Designing a minibinder against DNA-binding protein G5P

An arginine on a loop, flanked by an aspartate and a tyrosine, is the most distinctive residue of this site on our target, DNA-binding protein G5P. A 94-residue minibinder meets that loop with its strands, while its helices reach other parts of the surface.

Target sequence: MANLIIEIREGDSVRTQSGTSNRTGKPYSIRKQEGWFHSKTEPYPSKVELNLADNQPPYAPGMYQIDFDQSVFVDRYNSLQLGRLQLQRQAPKEVSKAS

Starting binder sequence: SIRDNPLVRVAVRGLEEDQVFEIVQMVEKKLLEEVKSKKLRERVLDRVEEILEKGREKFKNSRISIHIDKDGNVLIEAFVDGEWVDVEETLENQ

Computed backbone of the complex, before any changes:
């Protein structure tokens, strides 16, 4: 469960980084949401920053999986790369309740 | 060539409006590590932004590869229909 999971905590910050395109003159902003990355190889989660797409609401508090289909791509040199992360709410563990 | 021996290389997927700003920042971060001349860095960043903005609509969902050599030359490629194409060259042939 706590491997490759991003935790959103109640009260975690969302901040805005902004600029203006030199060629189009259009302002743009990127909202960045604080999260906590859990890995089996570390005793404590690490703080991570998540870029939110335009008009994407911040993730609600909870535990999230990385949507690898949406987050990973192959680059020009056939190397696997991680793009802008997309998260999906972790489904409740199947039958972990000893059904 | 610039593909085989770039000083700076950046790979992204997608070229939405907000992503141009994000990509330019990624390139700037790497340029700060590799290029001491502020004038050269600024010229390269202006060039990168120009190409990305021109290609944004056409290559909106493409995989993008950005290559910069030590002289500040910029090559940006997009993956289209199974092959990597030069963004500027493609736009000029339209």
């Amino acid at each position: 469960m706590a491997n490759l999971i991003i935790e959103i905590r109640e009260g975690d910050s969302v901040r805005t980084q902004s600029g203006t395109s030199n060629r189009t003159g259009k302002p743009y902003s990127i909202r960045k949401q604080e999260g906590w990355f859990h890995s089996k190889t570390e005793p404590y989660p690490s703080k991570v920053e998540l870029n939110l797409a335009d008009n994407q609401p911040p993730y609600a508090p909870g535990m999230y999986q990385i949507d690898f289909d949406q987050s990973v791509f192959v680059d020009r040199y056939n190397s696997l790369q991680l793009g802008r992360l997309q998260l999906q709410r972790q489904a409740p563990k199947e039958v972990s309740k000893a059904s | 060539s610039i593909r085989d021996n770039p000083l700076v290389r950046v790979a992204v997927r997608g070229l939405e409006e907000d992503q141009v700003f994000e990509i330019v920042q990624m390139v700037e971060k790497k340029l700060l590590e590799e290029v001491k001349s502020k004038k050269l860095r600024e010229r390269v960043l202006d060039r990168v932004e120009e190409i990305l903005e021109k290609g944004r609509e056409k290559f909106k969902n493409s995989r993008i590869s950005i290559h910069i050599d030590k002289d500040g030359n910029v090559l940006i490629e997009a993956f289209v229909d199974g092959e990597w194409v030069d963004v500027e060259e493609t736009l000029e042939n339209q």

All structures and binding effects here are computed, and none has been tested by experiment. Each variant is made from the working design, the best binder so far. Substitutions are always in the binder.

1. Arg13 to Lys, Asp18 to Tyr and Ser65 to Glu come together. The old residues contact target Gln70, Val72 and Phe73; Asp54 and Arg84; and Arg76, respectively. The combination is expected to leave affinity intact, so the working design stands. Lys13 loses the backbone hydrogen bond to target Val72, while Tyr18 and Glu65 gain bonds to the target backbone at Arg84 and Arg76. Gains may balance losses.

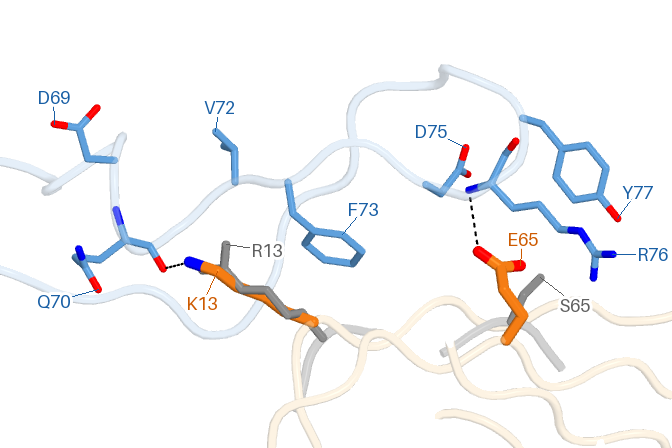
Arg13 to Lys and Ser65 to Glu, with old side chains gray, new ones orange, and target residues including Gln70, Phe73 and Arg76 blue. Throughout, dashed lines are the polar contacts of just the one model drawn; only those that persist from model to model count as bonds in the text.

2. Gln25 to Met changes a first-helix residue that grazes target Gln17. Predicted binding is essentially unchanged, and Gln25 stays. Methionine rests against target Gln17, but binder Phe21 loses contact with target Ile30, perhaps cancelling the benefit.

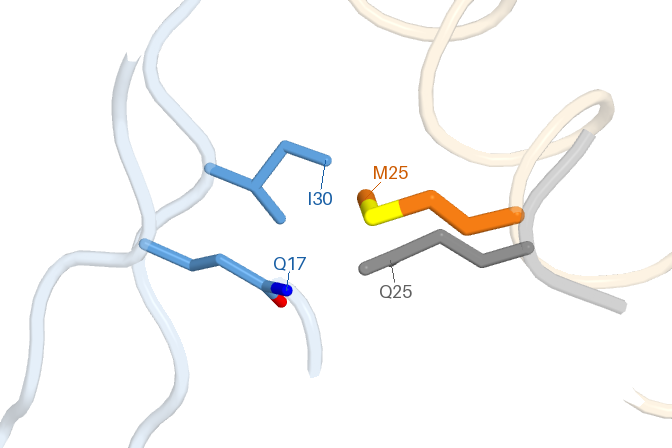
Gln25 to Met, with target Gln17 and Ile30.

3. Glu77 to Lys reverses a third-strand charge that forms a salt bridge with target Arg76. Relative to the working design, it greatly weakens the modeled association and is discarded. No reliable bound arrangement emerges. Replacing attraction to the arginine with repulsion is the likely cause.

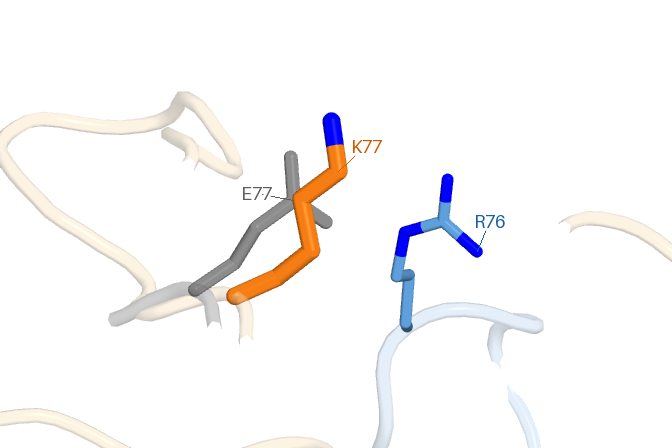
Glu77 to Lys, with target Arg76.

4. Arg3 to Gln, Arg13 to Trp and Arg63 to Phe replace residues that hydrogen-bond to the target backbone; the latter two also lie against target Phe73. The set is expected to lower affinity sharply and is dropped. The binder cannot be placed with confidence. Aromatic rings may be unable to reproduce the arginines' bonds, though no single substitution can be blamed.

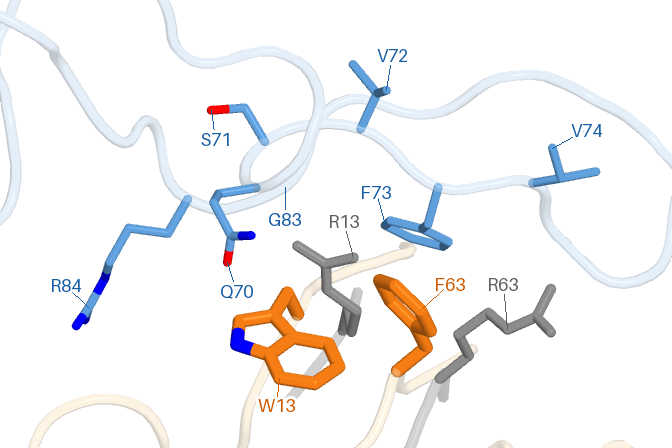
Arg13 to Trp and Arg63 to Phe, with target Gln70, Val72, Phe73 and Val74.

5. Arg13 to Tyr, Glu49 to Lys and Glu77 to Ile alter partners of target Phe73, Ser21 and Arg76, respectively. Predicted binding is severely impaired, and none is kept. The model settles on no dependable complex. Losing the salt bridge to target Arg76 plausibly contributes.

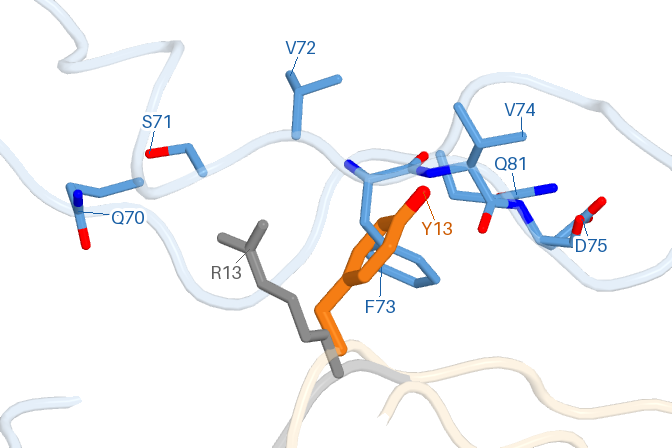
Arg13 to Tyr, overlaid on the earlier design's pose, with target Gln70, Val72 and Phe73.

6. Glu22 to Gly, Ser65 to Asn and His67 to Phe span the first helix and second strand. Glu22 bonds to target Asn51 and Arg84, Ser65 touches target Arg76, and His67 hydrogen-bonds to target Tyr77. The modeled association weakens, so the working design stands. Asn65 gains a bond to the target backbone, but Gly22 and Phe67 lose their predecessors' polar bonds, which probably matter more. Glycine may also loosen the helix.

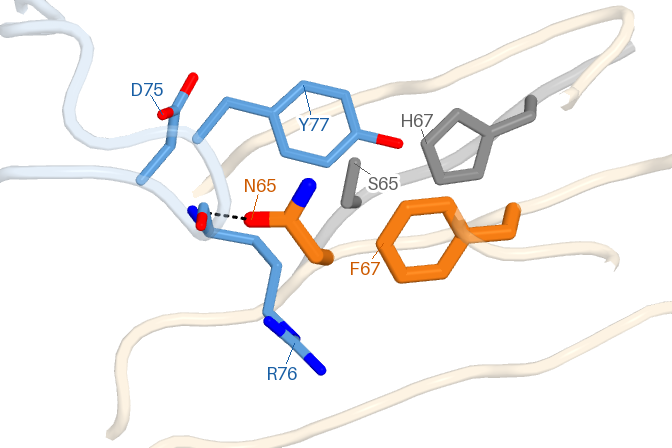
His67 to Phe and Ser65 to Asn, with target Asp75, Arg76 and Tyr77.

7. Arg63 to Lys changes a second-strand residue that lies against target Phe73 and bonds to the backbone of target Val74. It is expected to leave affinity intact and is not adopted. Lysine makes both contacts, suggesting that either long, basic side chain serves.

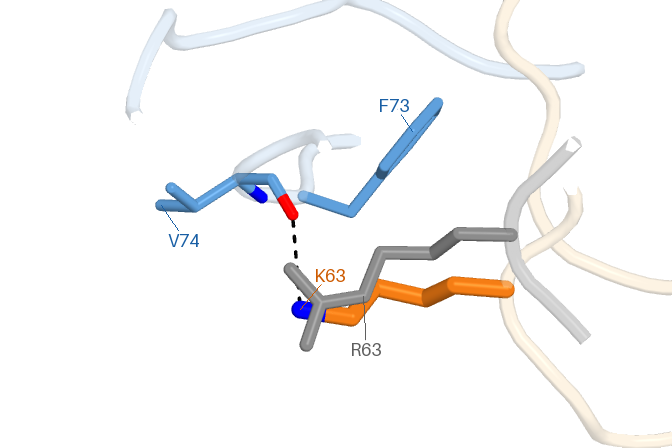
Arg63 to Lys, with target Phe73 and Val74.

8. Glu53 to Arg reverses a second-helix charge resting against target Thr24. Predicted binding is about the same, and Glu53 stays. Arginine only brushes the threonine, so this contact appears dispensable.

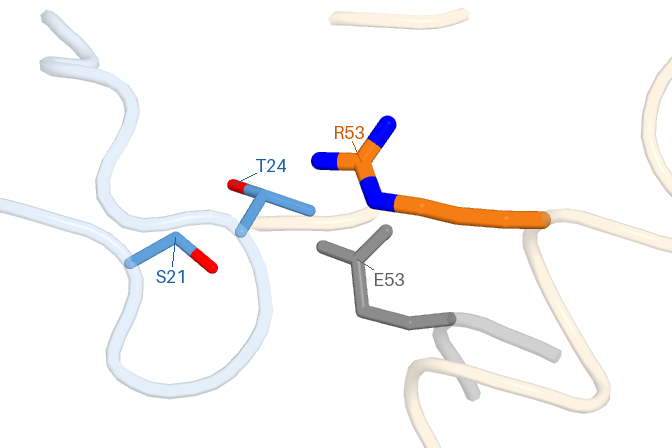
Glu53 to Arg, with target Ser21 and Thr24.

9. Glu50 to His, on the same helix, replaces a salt-bridge partner of target Arg23. It does not appreciably alter the modeled association and is not kept. Histidine finds no lasting contact. The bridge may be worth little, as is common where water competes for the charges.

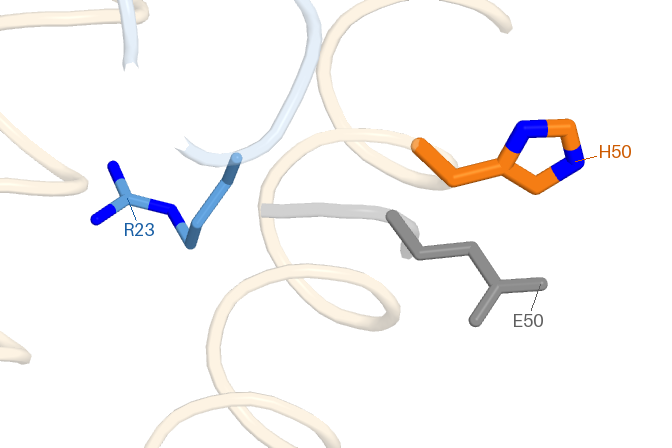
Glu50 to His, with target Arg23.

10. Asp18 to Pro, Glu50 to Gln and Glu77 to Phe replace acids paired with target Arg84, Arg23 and Arg76, respectively. The set is expected to lower affinity and is dropped. All three bridges disappear, although Phe77 still leans on target Arg76. Other variants tolerate losing the charges at 18 and 50, making position 77 the likeliest cause, though proline could contribute.

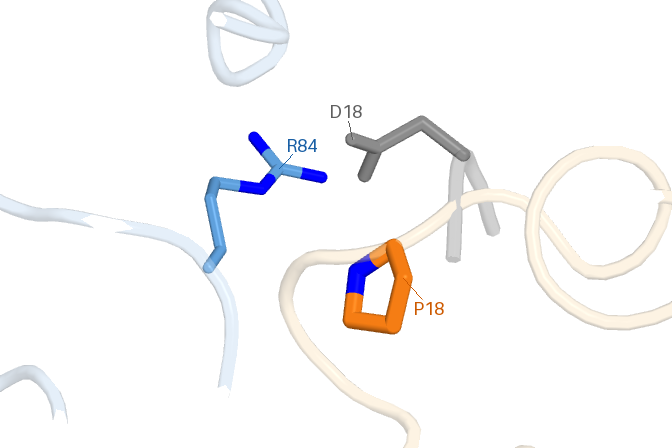
Asp18 to Pro near target Arg84, with the old binder overlaid on the new pose.

11. Arg13 to Lys, Glu17 to Tyr and Glu22 to Phe come together. Arg13 bonds to the target backbone, Glu17 has no stable partner, and Glu22 engages target Asn51 and Arg84. Predicted binding is roughly unchanged, and the working design stands. Lys13 keeps only its contact with target Phe73, Tyr17 meets target Asp54, and Phe22 scarcely reaches target Asn51. A new bridge from binder Glu42 to target Arg23 may help offset the lost bonds.

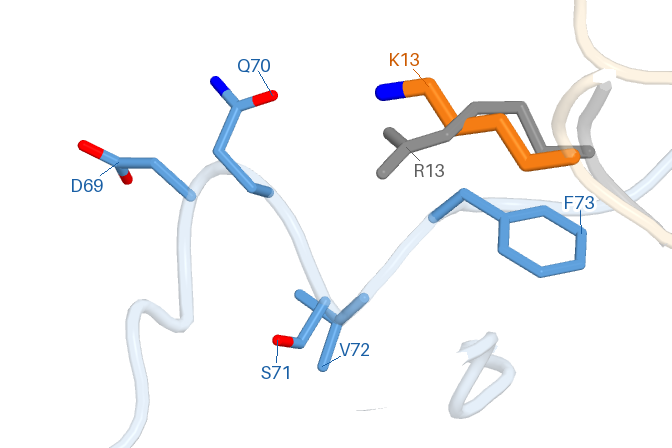
Arg13 to Lys, with target Gln70, Val72 and Phe73.

12. His67 to Gln changes the second-strand residue that touches and hydrogen-bonds to target Tyr77. It strengthens the modeled association, and this variant becomes the working design. Glutamine keeps both interactions, while binder Arg3, Ala11 and Arg13 gain packing against target Arg76, Asp75 and Gln70, respectively. The flexible amide may let the sheet settle closer while preserving the bond.

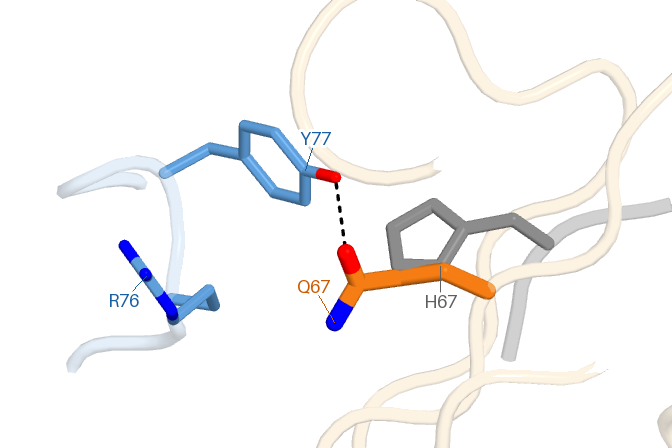
His67 to Gln, with target Arg76 and Tyr77.

13. Ile2 to His alters a loop residue that only skims target Tyr77. It is expected to leave affinity intact and is not adopted. Histidine makes no persistent contact, consistent with a peripheral position.

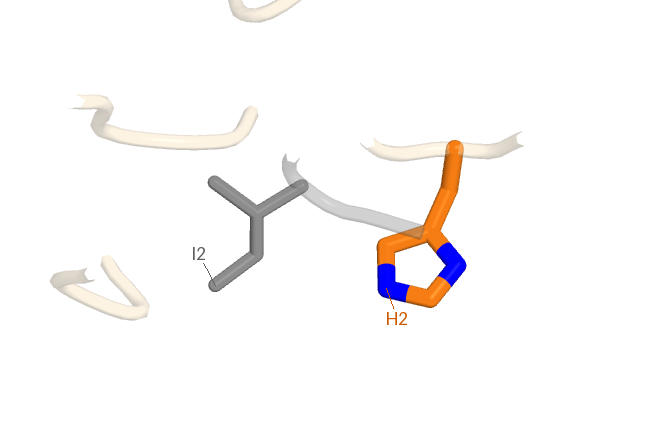
Ile2 to His, with the old binder overlaid on the new pose and no target residue near enough to draw.

14. Glu17 to Arg, Lys30 to Ala and Glu77 to Gln replace two residues without stable target contacts and the partner of target Arg76. Predicted binding is severely impaired, and the set is discarded. Arg17 and Ala30 remain unengaged, while Gln77 hydrogen-bonds to the target arginine. A neutral bond seems a poor replacement for this salt bridge, although the effect is not isolated.

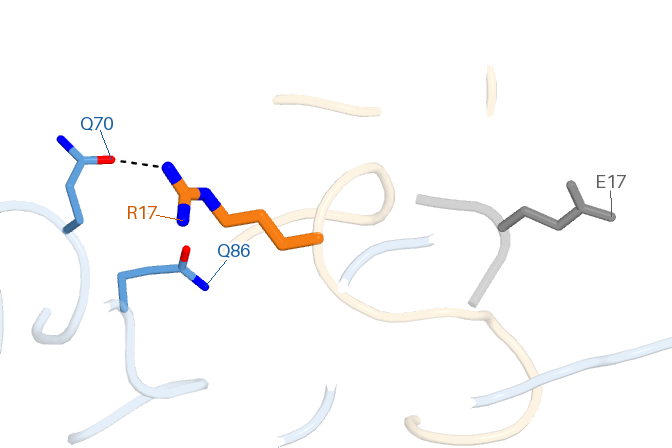
Glu17 to Arg near target Gln70 and Gln86, with the old binder overlaid on the new pose.

15. Arg9 to Phe changes a first-strand residue lying against target Tyr77. The modeled association is about the same, and Arg9 stays. The ring spreads across target Asp75, Arg76 and Tyr77, but binder Gln67 loses its packing on that tyrosine, so contact may simply be redistributed.

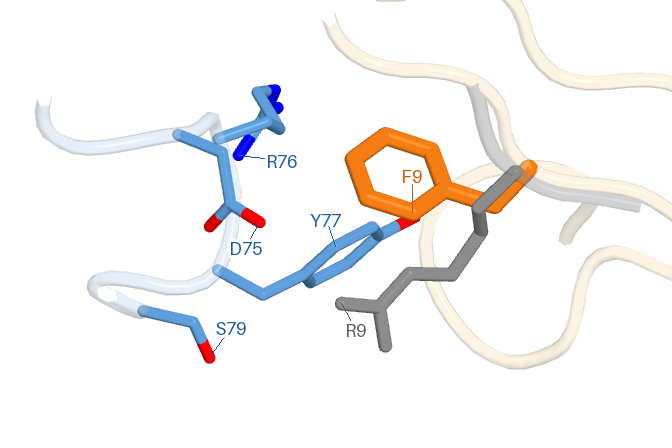
Arg9 to Phe, with target Asp75, Arg76, Tyr77 and Ser79.

16. Asp46 to Trp, Arg63 to Trp and Ser65 to Trp replace partners of target Arg23; Phe73 and Val74; and Arg76, respectively. The set is expected to lower affinity and is dropped. All three rings touch the target, but the salt bridge from position 46 and the backbone bond from position 63 vanish. Added bulk apparently fails to repay the lost polar interactions.

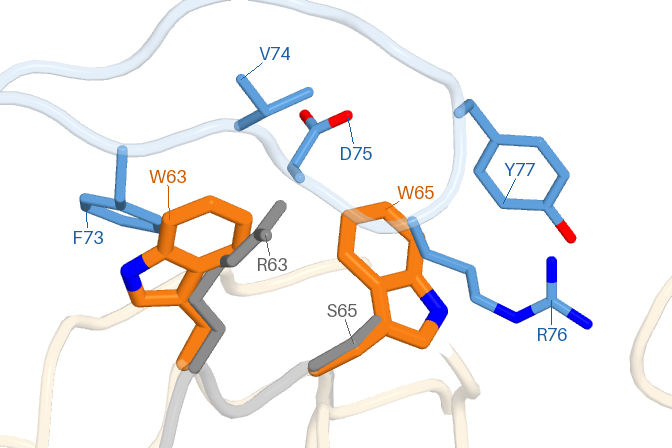
Ser65 to Trp and Arg63 to Trp, with target Phe73 through Tyr77.

17. Arg56 to Phe removes a second-helix positive charge near target Lys26. Predicted binding is essentially unchanged, and Arg56 stays. Phenylalanine finds no steady partner, and one salt bridge is exchanged for another elsewhere. The original repulsion is probably mild.

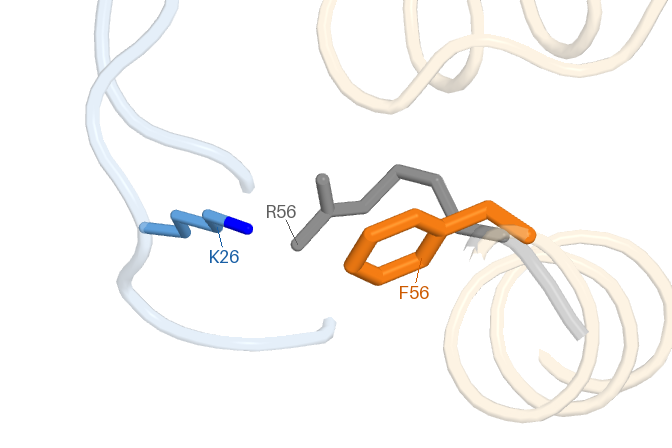
Arg56 to Phe, with target Lys26.

18. Glu17 to Arg, Asp18 to Tyr and Phe21 to Ile alter a loop and the first helix. Glu17 is unengaged, Asp18 bridges to target Arg84 beside the like-charged target Asp54, and Phe21 touches target Tyr28. Together they greatly strengthen the modeled association and are carried forward. Arg17 hydrogen-bonds to target Gln70, Tyr18 lies against target Arg84 and bonds to its backbone, and Ile21 contacts target Tyr28 and Ile30. Arg17 and Tyr18 each appear in earlier variants without a gain, so the benefit may depend on Ile21 or on the combination.

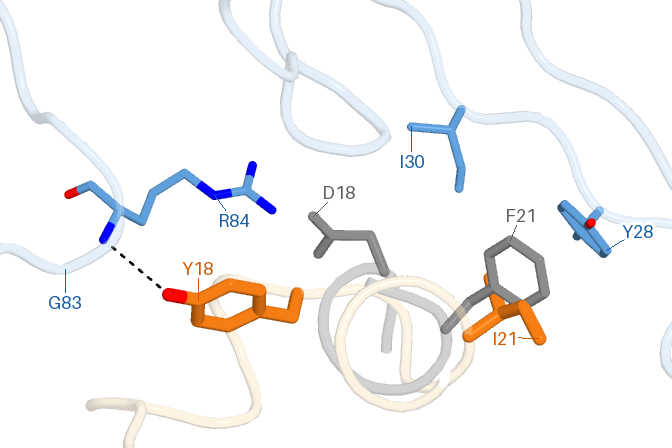
Asp18 to Tyr and Phe21 to Ile near target Tyr28, Ile30 and Arg84, with the old binder overlaid on the new pose.

The best design overall is variant 18, which carries Glu17 to Arg, Asp18 to Tyr, Phe21 to Ile and His67 to Gln. It is predicted to bind far better than the start, with a confidently modeled interface.

Final binder sequence: SIRDNPLVRVAVRGLERYQVIEIVQMVEKKLLEEVKSKKLRERVLDRVEEILEKGREKFKNSRISIQIDKDGNVLIEAFVDGEWVDVEETLENQ

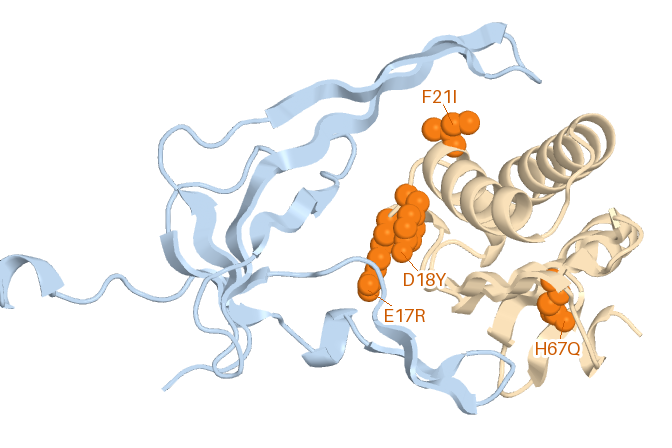
The final complex, with the target pale blue, the binder pale orange, and side chains that differ from the start as orange spheres.

The predictions favor an acid at binder position 77 facing target Arg76, since every variant replacing it fares worse. They also favor glutamine at 67 against target Tyr77, and long, basic side chains at 13 and 63 that lie on target Phe73 and can reach the nearby backbone. Arg17, Tyr18 and Ile21 are favored as a group, supplying hydrogen bonds to target Gln70 and Arg84 and branched hydrophobic packing on target Tyr28 and Ile30.

Binder positions 2, 9, 25, 50, 53 and 56 tolerate the single substitutions tried, without predicted gain. The clearest thing to avoid is a positive charge at 77. Combined variants also argue, less directly, against neutral residues there, aromatic rings at 13 and 63, and giving up the polar bonds at 22 and 67 together.